# Designing a minibinder against an AsnC family transcriptional regulator

The target is an AsnC family transcriptional regulator from Actinomycetes.

Target sequence: MSGLDELDVALLNALQGHPRAGHLELSRLTGVARATVQSRIEKMESAGVITGYGPDIDLHAAGYTVQAFVTLEIAQGALHEVRDVLERHPAVLDAFATTGTGDVLCRMAARNQEELQEALLEVTRSPHIARSTSVVVLSTVVEPRTLPLLATHARGGGRAPAYRDGKSSRRQG

Starting binder: DNEIFEWLRQAIRDMYAELEARYDEEDIRQMILIIDRKDDGDIVTKTVTLNVKVTDDAVTYTASRSFVKN

The two are predicted to dock like this:
């Protein structure tokens, strides 16, 4: 898996914009034969680049209007135990082991402040968590996304250039 | 756990009452909740601290309490 080429990124963009598109519609959108579309999609799936197909969900619109970033300091050697606690708690959206002053950074969401408090207390019942520091999110400045990054470094000149316009011609340093 | 939850609920209510007397809600810049566990062998103490900033440079409201847990 040495990187995505321009067709790979074009297929990902087409799927983002047309999430219910089958291989035929993707073929029309990208200008590439149907069999090639199928082969590239299957390749990205088997390599783990495409991990799944699901709706994008806005938690705020679904009623979960309170979010917090939570930094956890954990006991030495306790990452496995803390992972189990976090993975089981439905208010935990994601969690990362980090460098720096904290051991684990996670995001939590709840329908209101009282539910967030309860979730924090449930998580911190674990004796493996020495300290939690939570900072309430005021607003989302940039929504989670991946495609702008992938488009920046797509390899040009590999194959399937049928709809390459604009992206790779201006990156001279 | 119920004891900590009820104290924290009241602390947040007290914080809003105090801050709304002096500031608009839009002036709240940050709300930080810290839960710190200290294990002394036989005794576990949890300290819960609520810090609220109304300006970028200062904590303008603090409430904190320690709870002994077994």
């Amino acid at each position: 898996m040495s990187g995505l080429d321009e067709l790979d990124v074009a297929l990902l963009n087409a799927l983002q914009g047309h999430p219910r598109a089958g291989h035929l519609e993707l073929s029309r959108l990208t200008g590439v034969a149907r069999a090639t579309v199928q082969s590239r999609i299957e390749k990205m799936e088997s390599a783990g680049v495409i991990t799944g197909y699901g709706p994008d969900i806005d938690l705020h619109a679904a009623g979960y209007t309170v979010q917090a970033f939570v930094t956890l300091e954990i006991a030495q050697g306790a990452l496995h135990e803390v992972r189990d606690v976090l993975e089981r708690h439905p208010a935990v959206l994601d969690a990362f082991a980090t460098t720096g002053t904290g051991d684990v950074l996670c995001r939590m969401a709840a329908r209101n402040q009282e539910e967030l408090q309860e979730a924090l207390l449930e998580v911190t019942r674990s004796p493996h968590i020495a300290r939690s520091t939570s900072v309430v999110v005021l607003s989302t400045v940039v929504e989670p996304r991946t495609l702008p990054l992938l488009a920046t470094h797509a390899r040009g000149g590999g194959r399937a250039p049928a709809y390459r316009d604009g992206k790779s011609s201006r990156r001279q340093g | 756990d119920n004891e900590i939850f009820e104290w924290l609920r009241q602390a947040i209510r007290d914080m809003y009452a105090e801050l709304e007397a002096r500031y608009d809600e839009e002036d709240i810049r940050q709300m930080i909740l810290i839960i710190d566990r200290k294990d002394d062998g036989d005794i576990v103490t949890k300290t819960v601290t609520l810090n609220v900033k109304v300006t970028d440079d200062a904590v303008t409201y603090t409430a904190s309490r320690s709870f002994v847990k077994n």

Every structure and outcome described here comes from computational prediction, and none was measured.

## 1. R9E

R9E was predicted to be beneficial. In the binder's first helix, R9 had formed a salt bridge with target E114, whereas the new glutamate lay against target L121. The binder's F5 also ended up beside target L121 and R125, having left E114, Q117 and E118. This suggests that the helix settled differently, which may have mattered more than the charge itself. The mutant became the current lead.

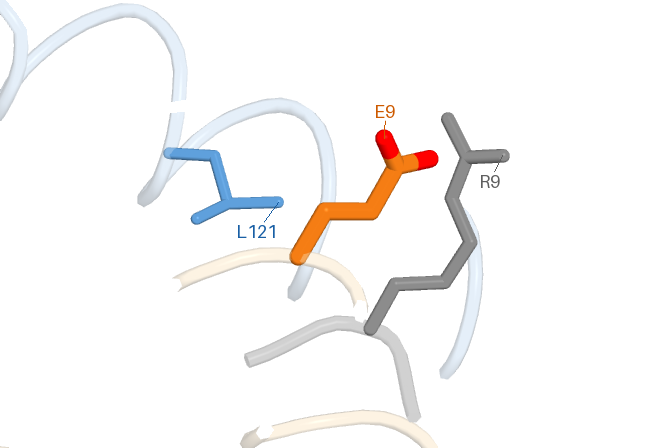
R9E near target L121, with the old binder laid onto the new pose; in close-ups the old side chain is gray, the new one orange and target residues blue. Each close-up shows one of several predicted models, with close polar atoms joined by dashes; some don't hold up in repeat predictions, and the text doesn't count them.

## 2. F5M/D36S

With F5M/D36S, the modelled interface deteriorated sharply, and the binder could no longer be placed reliably. Binder F5 had rested against target L121 and R125, while D36, on the first strand, had formed a salt bridge with target R131. Methionine lacks a flat, rigid ring and serine lacks a charge, so either change could have been responsible.

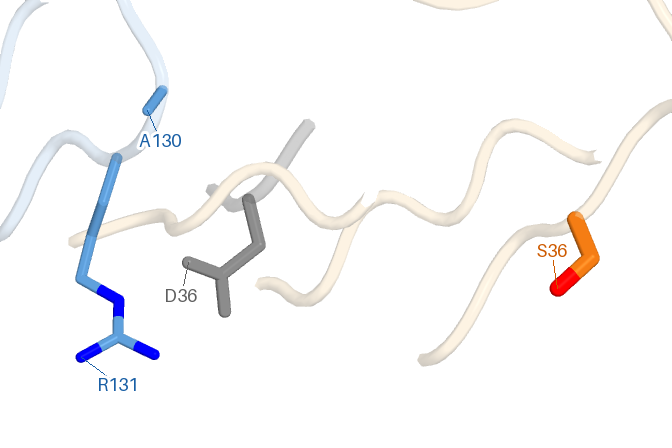
D36S near target A130 and R131, with the mutant laid onto the earlier design's pose.

## 3. L33Y

L33Y ranked far lower than the current lead. L33, in the binder's first strand, had hydrogen-bonded through its backbone to target S134, and the mutant had no dependable binding geometry. Tyrosine can make the same backbone bonds, so the contacts left the loss unexplained.

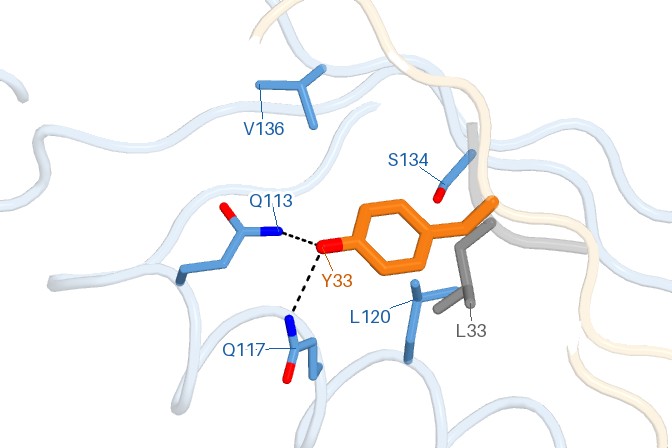
L33Y with target Q113, Q117, L120, S134 and V136.

## 4. E9A/Y16R

The pair E9A/Y16R was predicted to be strongly deleterious. Along the binder's first helix, E9 had touched target L121, and Y16 had lain against Q113 and Q117. Alanine shortened one side chain, and arginine replaced a ring with a flexible, charged group. The mutant's position on the target was uncertain, and neither change could be singled out.

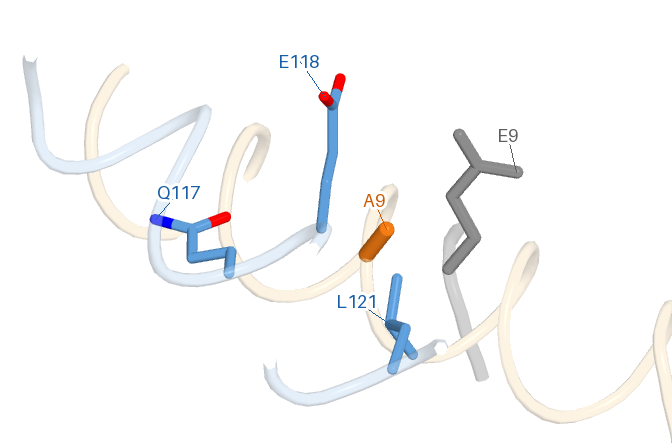
E9A near target Q117, E118 and L121, with the mutant laid onto the earlier design's pose.

## 5. Y16H

Y16H also ranked much lower, with no convincing docked arrangement. This single change isolated binder position 16. Histidine is smaller than tyrosine and has a more polar ring, and arginine had been part of a similar loss in mutant 4. Both results fitted the idea that a broad aromatic face suits target Q113 and Q117.

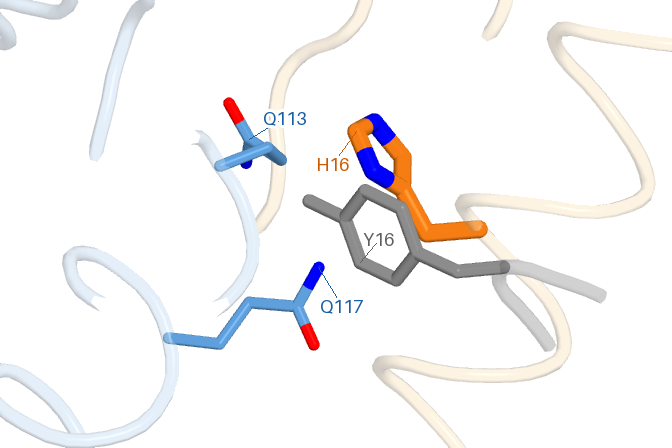
Y16H near target Q113 and Q117, with the mutant laid onto the earlier design's pose.

## 6. E9Y/I34L

The modelled interface deteriorated greatly with E9Y/I34L. Binder E9 had contacted target L121 and I34 had leaned on target R131, but the mutant gave no trustworthy complex to compare. Tyrosine may have been awkwardly bulky at position 9. Alternatively, leucine may have unsettled the strand, since it favors that conformation less than β-branched isoleucine does. The current lead still carried only R9E.

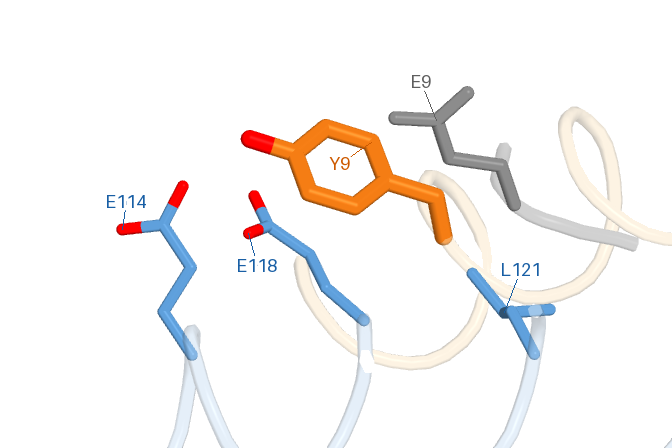
E9Y near target E114, E118 and L121, with the mutant laid onto the earlier design's pose.

## 7. D1S/L33Y

D1S/L33Y ranked higher. At the binder's N-terminus, D1 had only grazed target R125, and serine made no lasting contact. Y33 kept the backbone hydrogen bond to target S134, nestled against Q117, L120 and V136, and hydrogen-bonded to Q113 and Q117. Tyrosine plausibly suited this mixed surface because its ring can cover hydrophobic side chains while its hydroxyl reaches polar ones.

However, L33Y alone had ranked far lower on the same background in mutant 3. The gain therefore depended on D1S being present, for reasons the contacts did not reveal. Both changes were carried into the current lead.

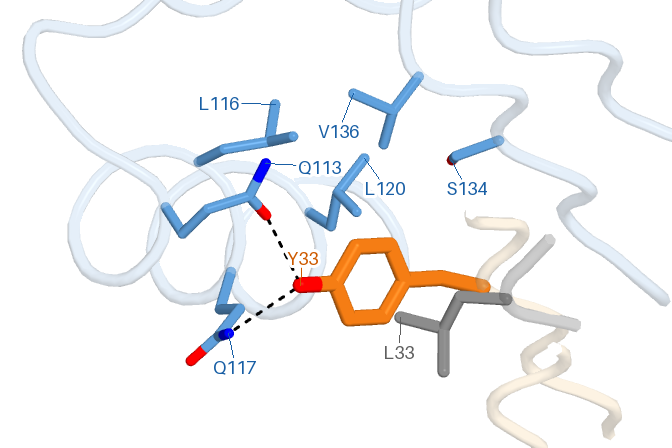
L33Y with target Q113, L116, Q117, L120, S134 and V136.

## 8. Y33Q/D36W

Y33Q/D36W was predicted to be highly deleterious, leaving the binding mode unresolved. Glutamine at binder position 33 could still form hydrogen bonds, but it had no ring to cover target L120 and V136. Tryptophan at position 36 removed the charge that had paired with target R131. Either loss could have accounted for the result.

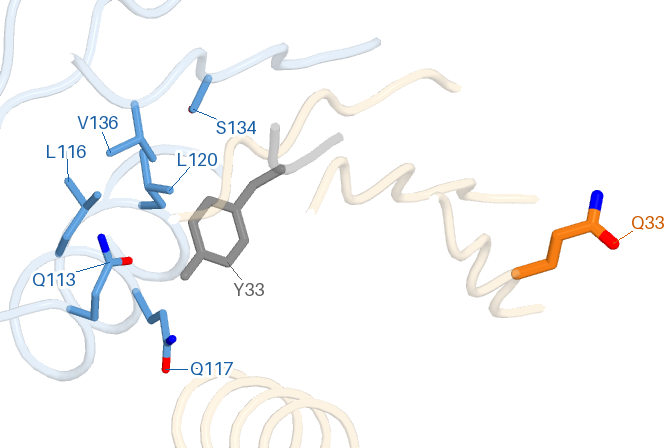
Y33Q near target Q113, L116, Q117, L120, S134 and V136, with the mutant laid onto the earlier design's pose.

## 9. Y33K/R37K

The Y33K/R37K mutant ranked far below the current lead and found no well-defined place on the target. Lysine at binder position 33 would bring a charge toward the partly hydrophobic site that tyrosine had filled. Binder R37 had touched target P127 and made a backbone hydrogen bond to A130. R37K kept the charge and looked the milder change, but it was not tested alone.

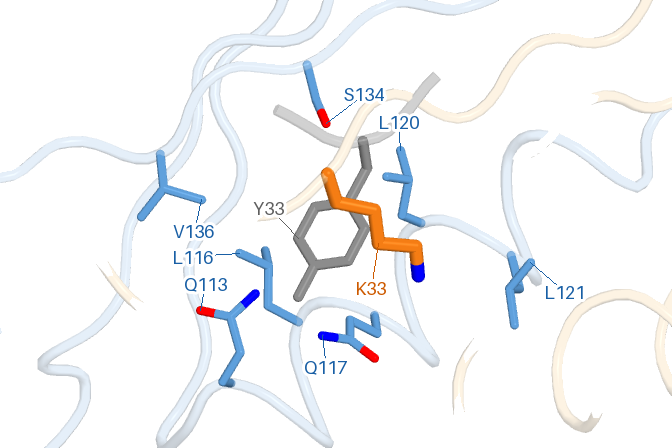
Y33K with target Q113, L116, Q117, L120, L121, S134 and V136.

## 10. E9R/D57E

With E9R/D57E, the modelled interface improved. The restored arginine kept the contact that binder E9 had made with target L121 and added a salt bridge to E118, rather than to its original partner, E114. Position 57, in the binder's third strand, made no persistent target contact with either residue.

Arginine was the likelier contributor, since its long stem can lie against a leucine while its tip meets a carboxylate, although the changes were not separated. Set beside mutant 1, this suggested that the preferred residue at position 9 depended on how the helix sat. The mutant became the current lead.

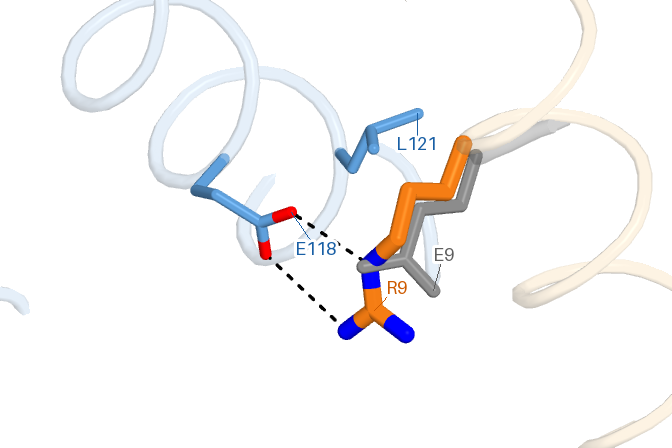
E9R with target E118 and L121.

## 11. F5Y

F5Y was predicted to be neutral. Like phenylalanine, tyrosine at binder position 5 lay against target L121, E122 and R125, and its hydroxyl added a hydrogen bond to E118. Such a bond may gain little when it merely replaces bonds to water. The current lead kept F5.

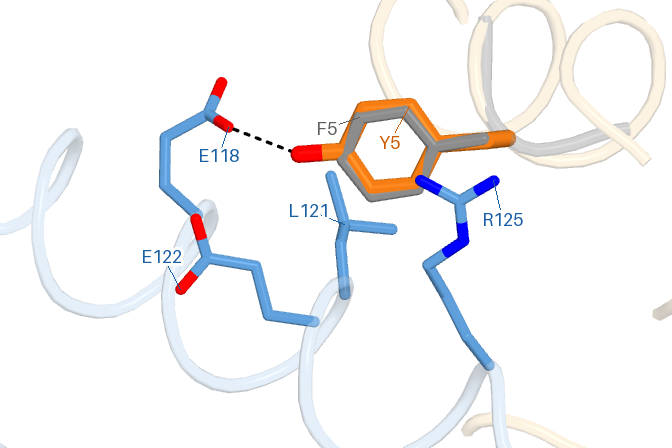
F5Y with target E118, L121, E122 and R125.

## 12. N70Q

N70Q left the ranking essentially unchanged and was not kept. Neither amide at the binder's C-terminus engaged the target consistently, so lengthening the side chain probably had little to act on.

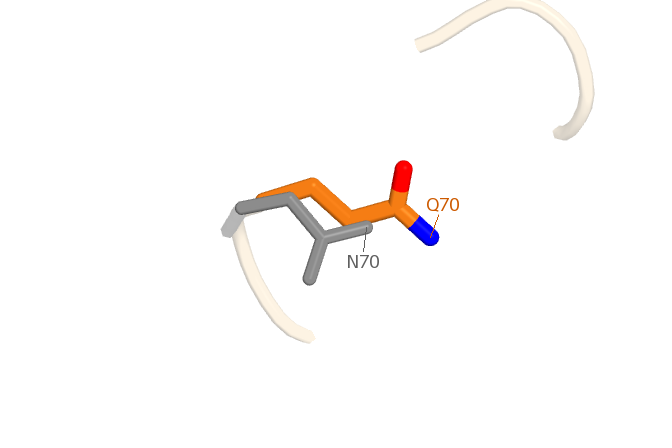
N70Q, with no target residue close enough to be drawn.

## 13. N2D/F5Y

N2D/F5Y ranked about level with the current lead. At the start of the binder's first helix, N2 had hydrogen-bonded to target R125, and aspartate turned this into a salt bridge. Y5 again bonded to target E118. Since F5Y alone had been neutral, the added charge apparently offered little, and neither change was retained.

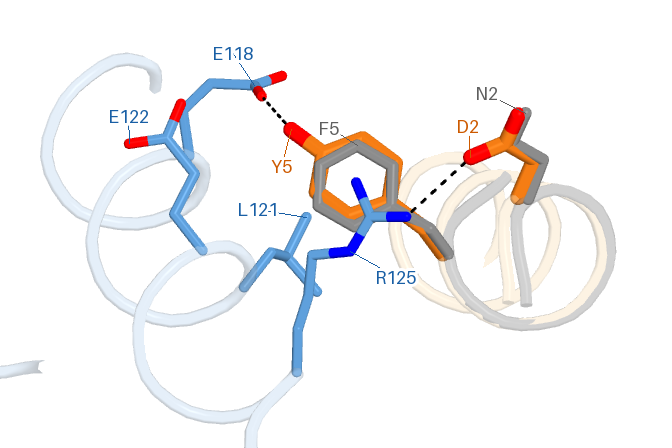
F5Y and N2D with target E118, L121, E122 and R125.

## 14. F5Y/I12V

The combination F5Y/I12V was predicted to be neutral. Y5 behaved as before. In the same binder helix, I12 had touched target Q117 and L121, while the shorter valine reached only Q117. The lost contact seemed dispensable, perhaps because binder residues 5, 8 and 9 also bordered L121. The current lead stayed as it was.

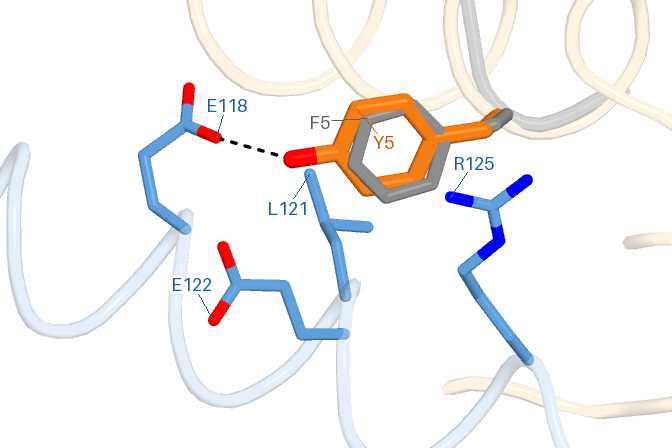
F5Y with target E118, L121, E122 and R125.

## 15. R29M

R29M made no appreciable difference to the modelled interface and was not adopted. In the binder's first strand, arginine and methionine both only brushed target L138. A more hydrophobic side chain presumably could not help with so little surface to bury.

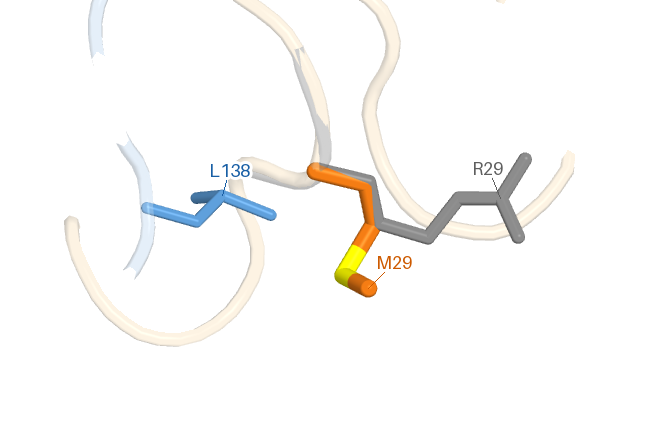
R29M with target L138.

## The final design

The best design overall was mutant 10, which ranked far higher than the start and had a confidently predicted interface. It carried D1S/L33Y/D57E, with position 9 back at its original arginine.

Final sequence: SNEIFEWLRQAIRDMYAELEARYDEEDIRQMIYIIDRKDDGDIVTKTVTLNVKVTDEAVTYTASRSFVKN

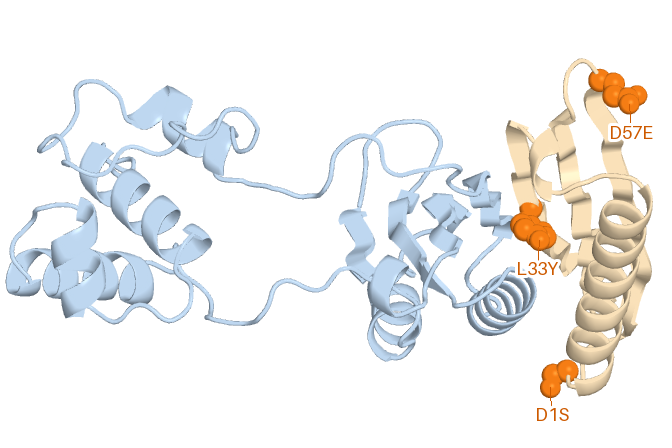
The whole final complex, with the target in pale blue, the binder in pale orange and side chains that differ from the start as orange spheres.

## What this target wants from a binder

The predictions favor a binder strand paired with the target's edge strand, through backbone hydrogen bonds from binder M31, Y33, I35 and R37 to target V136, S134, S132 and A130. On that strand, they favor tyrosine at 33, covering target L120 and V136 and bonding to Q113 and Q117, though its benefit appeared only alongside D1S. An acidic residue at 36, facing target R131, seems worth keeping.

Beside the strand, they favor a binder helix lying along the target's helix around L121. It should offer phenylalanine or tyrosine at 5, leucine at 8, isoleucine or valine at 12, and tyrosine at 16. In the final arrangement, arginine at 9 suits target E118.

The clearest change to avoid is histidine at 16. Methionine at 5, alanine or tyrosine at 9, arginine at 16, glutamine or lysine at 33, leucine at 34, serine or tryptophan at 36, and lysine at 37 are suspect, but each ranked lower only as part of a pair. Stronger polar contacts from positions 2 and 5, and the changes tried at peripheral positions 29 and 70, brought no predicted gain.